# A minibinder against a sigma factor 70 region 4 domain

The target is the RNA polymerase sigma factor 70 region 4 type 2 domain-containing protein of Arcobacter sp. FWKO B: MAVLDITGAVASNIKILQGELKNEKELIEVLKKRLTKKEFKVFVAMEEGIDESKIADMVKMDEDGVAETYQTVIKKLNQEKLKQELTL

The starting design is a 71-residue minibinder: MSKKEFEEKLQKLQEELQKAMKKHQEDMKDFMESQYGSDEQREQAYLAIQRKFMKRYERYMAKLEALLAKA

## The site

The site spans the target's N-terminal stretch through Leu21 and an acidic patch around Glu47, Glu48 and Asp51. The binder has two helices joined by a loop, which pairs backbone to backbone with target Lys15 and Leu17. Helix 2 lies across target Gly8, Ala11 and Ser12 and points basic side chains at the acidic patch.

Binding has not been measured, and all structures and outcomes here are model predictions. Each trial makes two substitutions in the binder and is compared with the working design, the best so far. They carry forward only if the variant ranks higher.

## The loop and the acidic patch

Trial 1 changes glutamate 16 to valine and glycine 37 to proline, and ranks about the same. Valine removes a like-charge pairing with target Asp51. Proline, lacking an amide hydrogen, gives up the backbone hydrogen bond to target Leu17 but packs along Leu17 to Glu20, so gains and losses may cancel.

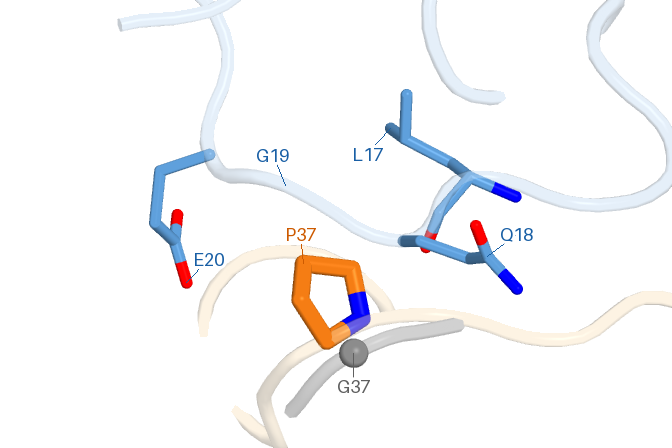
Glycine 37 to proline beside target Leu17 to Glu20, with the old residue gray, the new one orange and the target's residues blue. These views use one predicted model apiece and draw its polar contacts as dashes; a bond that most other predictions lack is treated as absent in the text.

Trial 2, tyrosine 36 to aspartate with arginine 59 to methionine, ranks far worse. Hydrogen bonds from these positions to the backbone of target Ala11, Glu48 and Gly49 give way to packing alone. Binder residues 33 to 35 also lose their hold on target Lys15, so the cost may lie at either end of the site.

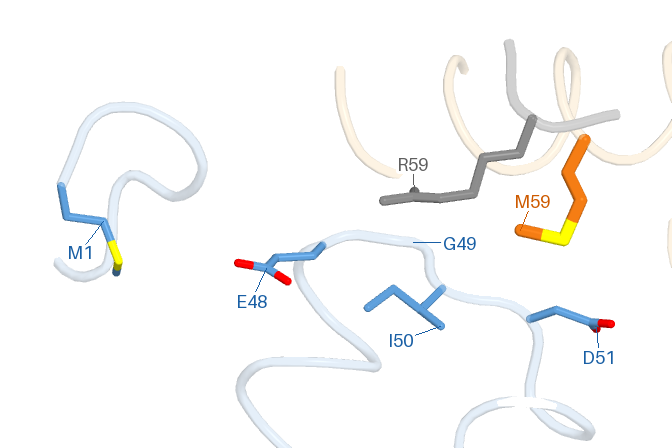
Arginine 59 to methionine near target Glu48 to Asp51.

In trial 3, glutamate 16 to aspartate and glutamate 33 to histidine leave the ranking essentially unchanged. Aspartate preserves the like charge near target Asp51. Histidine gives up the salt bridge to target Lys15, which therefore seems dispensable.

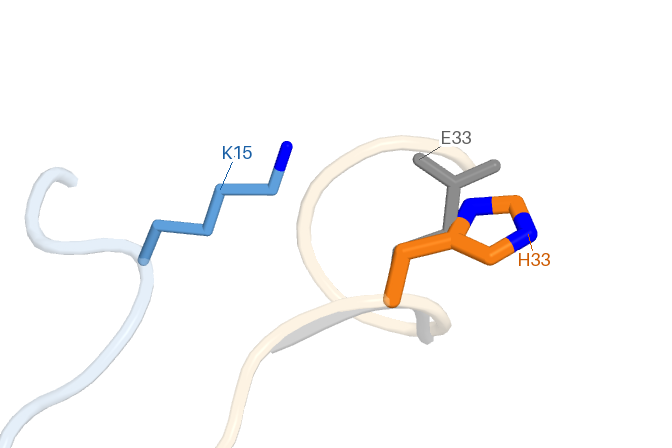
Glutamate 33 to histidine beside target Lys15.

With glutamine 35 to phenylalanine and arginine 59 to leucine, trial 4 underperforms in silico. Phenylalanine keeps the loop's backbone pairing and adds contact with target Gln18. Leucine rests against target Asp51 but cannot replace arginine's hydrogen bonds to Glu48 and Gly49, a plausible source of the decline.

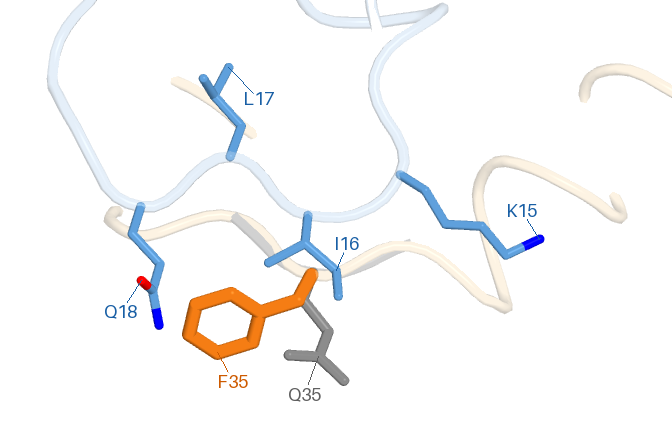
Glutamine 35 to phenylalanine along target Lys15 to Gln18.

## Helix 2 and the target's backbone

Trial 5 takes lysine 52 to histidine and arginine 56 to leucine, and ranks far lower. Lysine formed a salt bridge with target Glu47, and arginine a hydrogen bond to the Met46 backbone. The variant cannot be placed reliably, perhaps because two positive charges leave an acidic surface together.

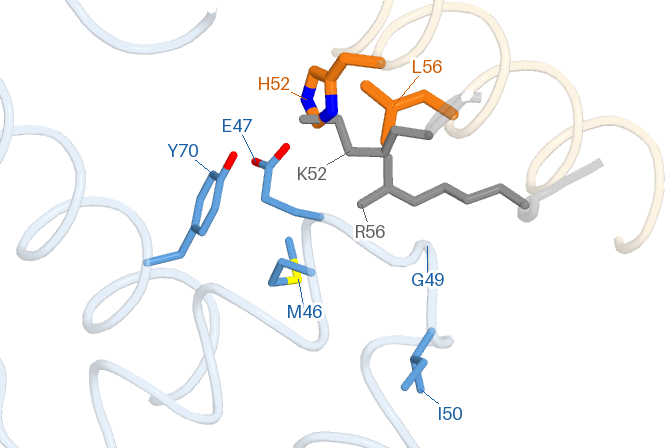
Lysine 52 to histidine and arginine 56 to leucine near target Met46, Glu47 and Gly49.

Tyrosine 36 to asparagine and arginine 56 to isoleucine, in trial 6, are expected to reduce affinity. Asparagine retains the hydrogen bond to target Ala11, whereas isoleucine makes no lasting contact. The lost bond to target Met46 may be responsible, though contacts around the loop also rearrange.

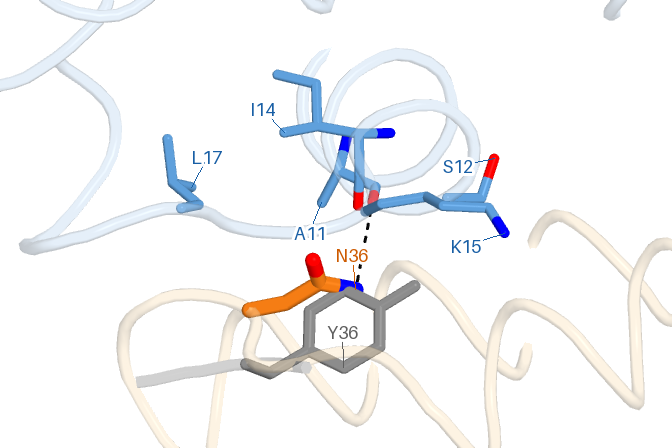
Tyrosine 36 to asparagine near target Ala11, Ser12 and Leu17.

## The target's N-terminus and its surroundings

Trial 7 converts lysine 23 to arginine and lysine 55 to arginine, and outperforms the working design in silico. Position 23, which only grazed target Tyr70, now forms a salt bridge with Glu52. Position 55 still packs against target Glu48, but also reaches Leu4 and hydrogen bonds to the backbone of Ala2 and Val3. Arginine's broad, donor-rich tip probably helps, offsetting lost salt bridges to target Asp5 and Asp51. Both substitutions carry forward.

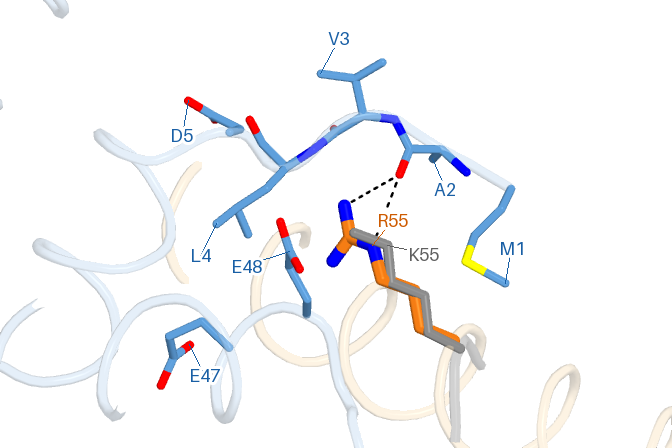
Lysine 55 to arginine among target Met1 to Asp5, Glu47 and Glu48.

Trial 8, glutamate 58 to tyrosine with arginine 59 to asparagine, ranks level with the working design. Tyrosine finds no steady partner, and asparagine loses the hydrogen bond to target Glu48 and the packing against Met1 and Ile50. Binder Arg59 may matter less with Arg55 nearby.

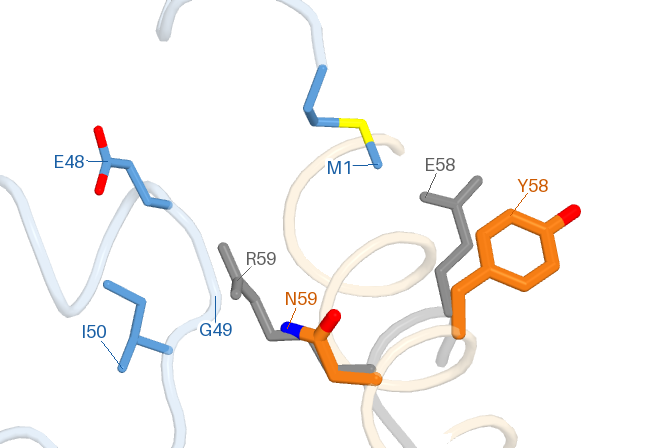
Glutamate 58 to tyrosine and arginine 59 to asparagine near target Met1 and Glu48 to Ile50.

## The faces of the two helices

In trial 9, arginine 23 to glutamine and glutamine 35 to glycine rank much worse. The salt bridge to target Glu52 disappears. Glycine maintains the backbone pairing but no longer covers target Ile16, and may also loosen the loop.

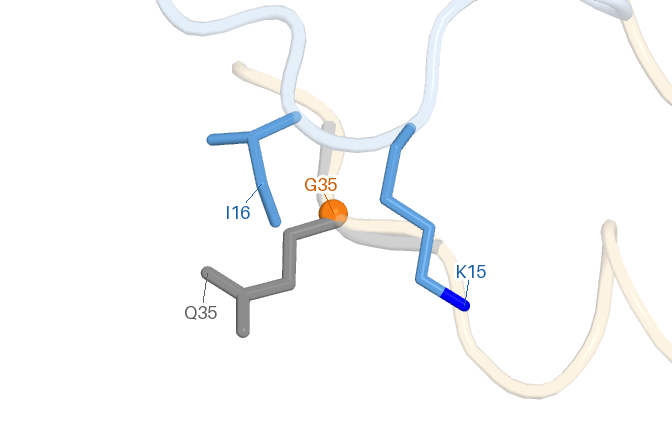
Glutamine 35 to glycine beside target Lys15 and Ile16.

Glutamate 16 to glutamine and glutamine 44 to histidine make little difference to the ranking in trial 10. Glutamine still touches target Asp51, now without the like charge. Histidine preserves the hydrogen bond to target Asp5 and the packing against Thr7 and Gly8.

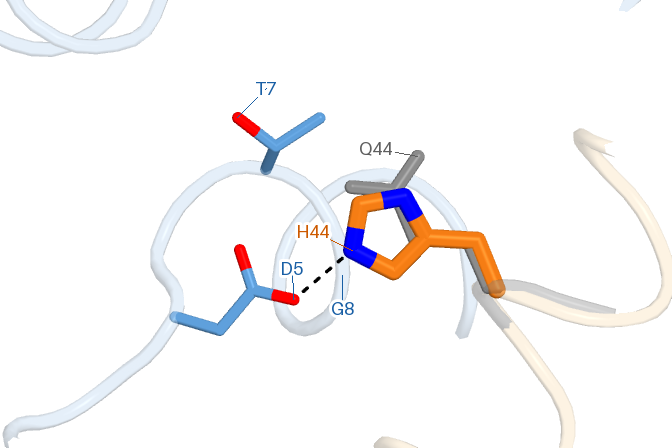
Glutamine 44 to histidine beside target Asp5, Thr7 and Gly8.

Trial 11 pairs glutamine 44 to phenylalanine with lysine 52 to histidine, and ranks far lower. No dependable binding arrangement emerges. Phenylalanine cannot hydrogen bond to target Asp5, and histidine, shorter than lysine and mostly neutral, is a poor partner for Glu47. Its recurrence from trial 5 casts suspicion on position 52.

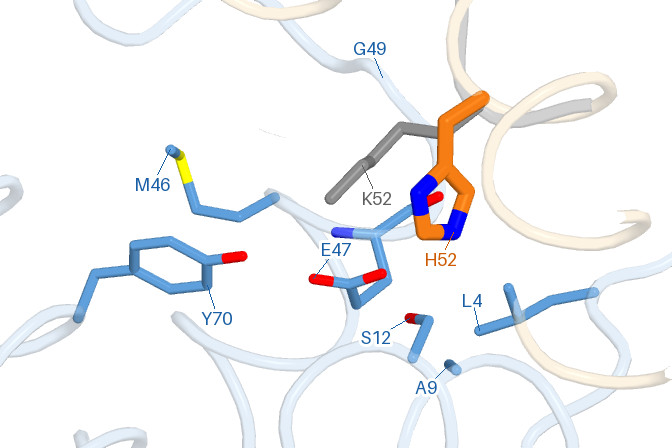
Lysine 52 to histidine near target Ser12, Glu47 and Tyr70, with the variant laid onto the earlier design's pose.

Trial 12 changes glutamate 16 to tryptophan and arginine 23 to glutamate, and is expected to reduce affinity sharply. Tryptophan gains a hydrogen bond to target Asp51. Glutamate replaces the salt bridge to target Glu52 with a like-charge encounter, the likelier cause.

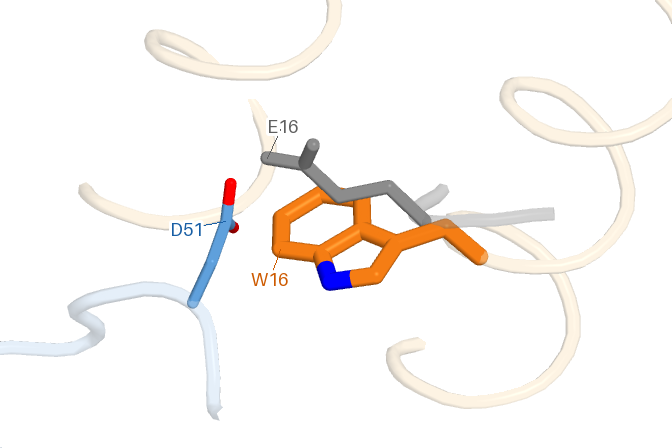
Glutamate 16 to tryptophan beside target Asp51.

With arginine 55 to glutamine and glutamate 58 to alanine, trial 13 underperforms badly in silico. Glutamine loses the hydrogen bonds to target Ala2 and Val3 and only brushes Gly49, and the binder shifts. Position 58 made little contact and tolerated change in trial 8, which points to the loss of binder Arg55.

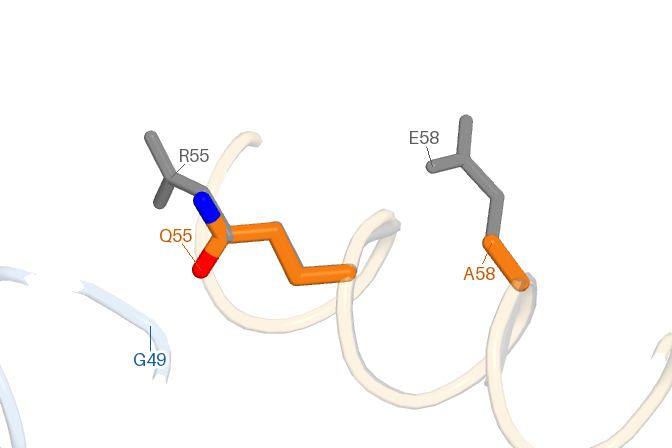
Arginine 55 to glutamine and glutamate 58 to alanine near target Gly49, with the old binder laid onto the new pose.

Trial 14, arginine 23 to leucine with glutamate 33 to tyrosine, ranks far worse. Neither new residue holds the target, and the salt bridges to its Glu52 and Lys15 vanish. Since histidine was tolerated at 33, position 23 is the stronger suspect.

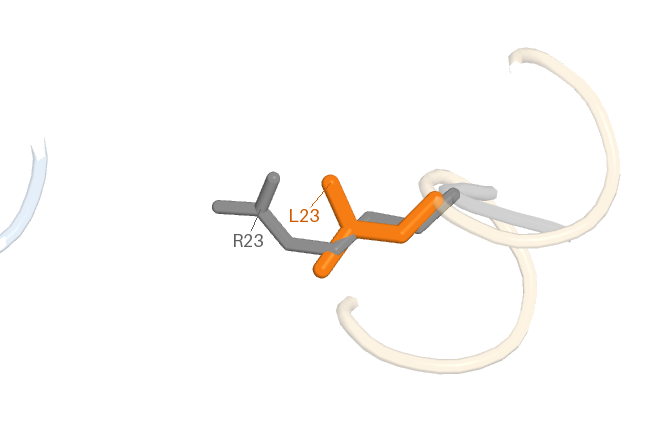
Arginine 23 to leucine, with the old binder laid onto the new pose and no target residue close enough to draw.

## The loop and the length of helix 2

In trial 15, tyrosine 36 to phenylalanine and arginine 56 to serine rank higher. Phenylalanine drops the hydrogen bond to target Ala11, while serine bonds to the target's backbone at Gly49 instead of Met46. Binder Arg55 gains a bond to the target's Glu47 backbone, and binder Lys52 one to Tyr70. A small polar residue may make room for these neighbours while keeping a hydrogen bond that leucine and isoleucine could not offer. Both substitutions join the working design.

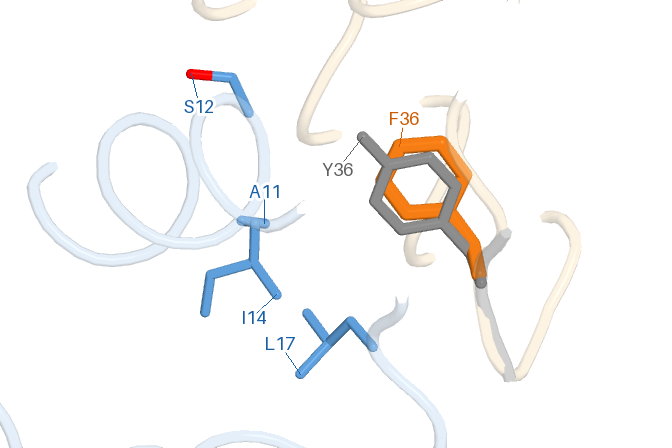
Tyrosine 36 to phenylalanine near target Ala11, Ser12 and Leu17.

Trial 16 makes lysine 52 to arginine and arginine 59 to asparagine, and ranks much lower. Arginine keeps the salt bridge to target Glu47 but bonds to Ser12 instead of Tyr70. Asparagine lets go of target Met1 and Glu48, and the binder moves. That asparagine was tolerated in trial 8, suggesting that position 52 depends on lysine's shape as well as its charge.

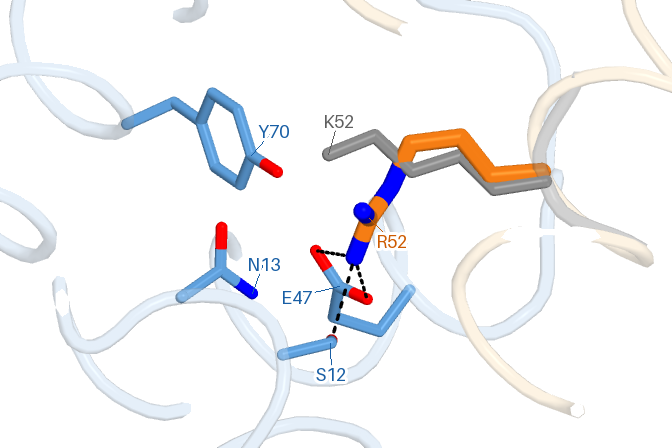
Lysine 52 to arginine among target Ser12, Asn13, Glu47 and Tyr70, with the old binder laid onto the new pose.

Glutamate 40 to asparagine and arginine 51 to asparagine, in trial 17, are expected to enhance affinity. Position 40 has no steady contact before or after, and position 51 still packs against target Ala2. Contacts with target Thr7 and Tyr70 are lost, so the interface does not explain the gain. Both substitutions are kept.

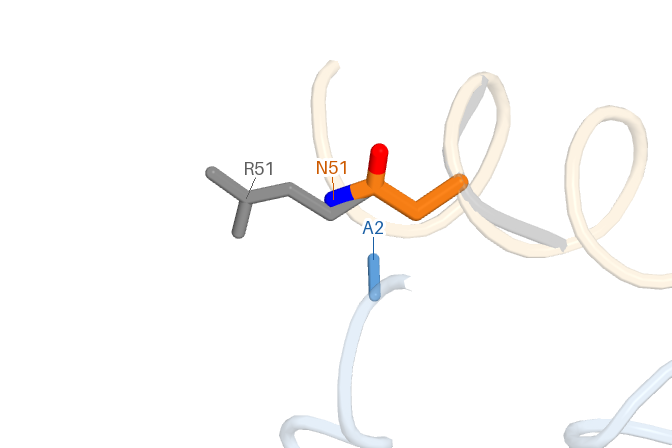
Arginine 51 to asparagine beside target Ala2.

## What the target wants

The best design combines trials 7, 15 and 17, ranks far better than the start and has a confidently predicted interface: MSKKEFEEKLQKLQEELQKAMKRHQEDMKDFMESQFGSDNQREQAYLAIQNKFMRSYERYMAKLEALLAKA

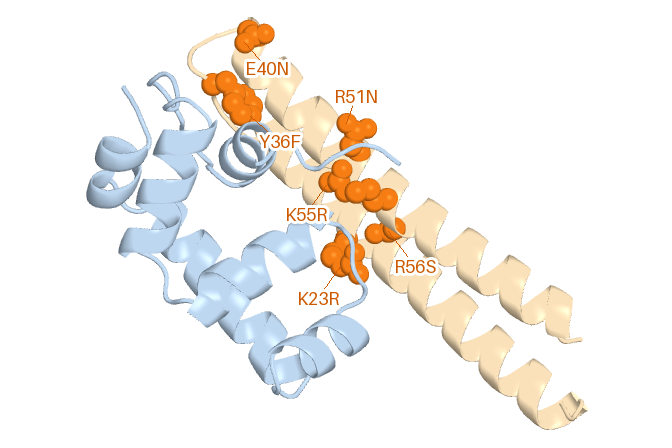
The whole final complex, with the target pale blue, the binder pale orange and side chains that differ from the start as orange spheres.

Because substitutions came in pairs, preferences at single positions are inferences. The predictions favor lysine at binder position 52 against target Glu47, and arginine at 55 spanning the target's N-terminus and Glu48. They favor arginine at 23 too, although it ends up packing against target Met46, so the Glu52 salt bridge may not be its whole role. Position 56 appears to suit a hydrogen bond donor, even one as small as serine.

In the binder's loop, Gln35 and Gly37 supply backbone pairing with target Lys15 and Leu17, and the better-ranked designs have an aromatic residue at 36. Binder Ala45, Ala48 and Ile49, never varied, pack against target Gly8, Ala11 and Ser12. Position 44 accepts glutamine or histidine opposite target Asp5, and position 16 tolerates several side chains.

The models argue against replacing Lys52, even with arginine, against neutral or acidic replacements for Arg23, against glutamine at 55, and against hydrophobic residues at 56 or 59.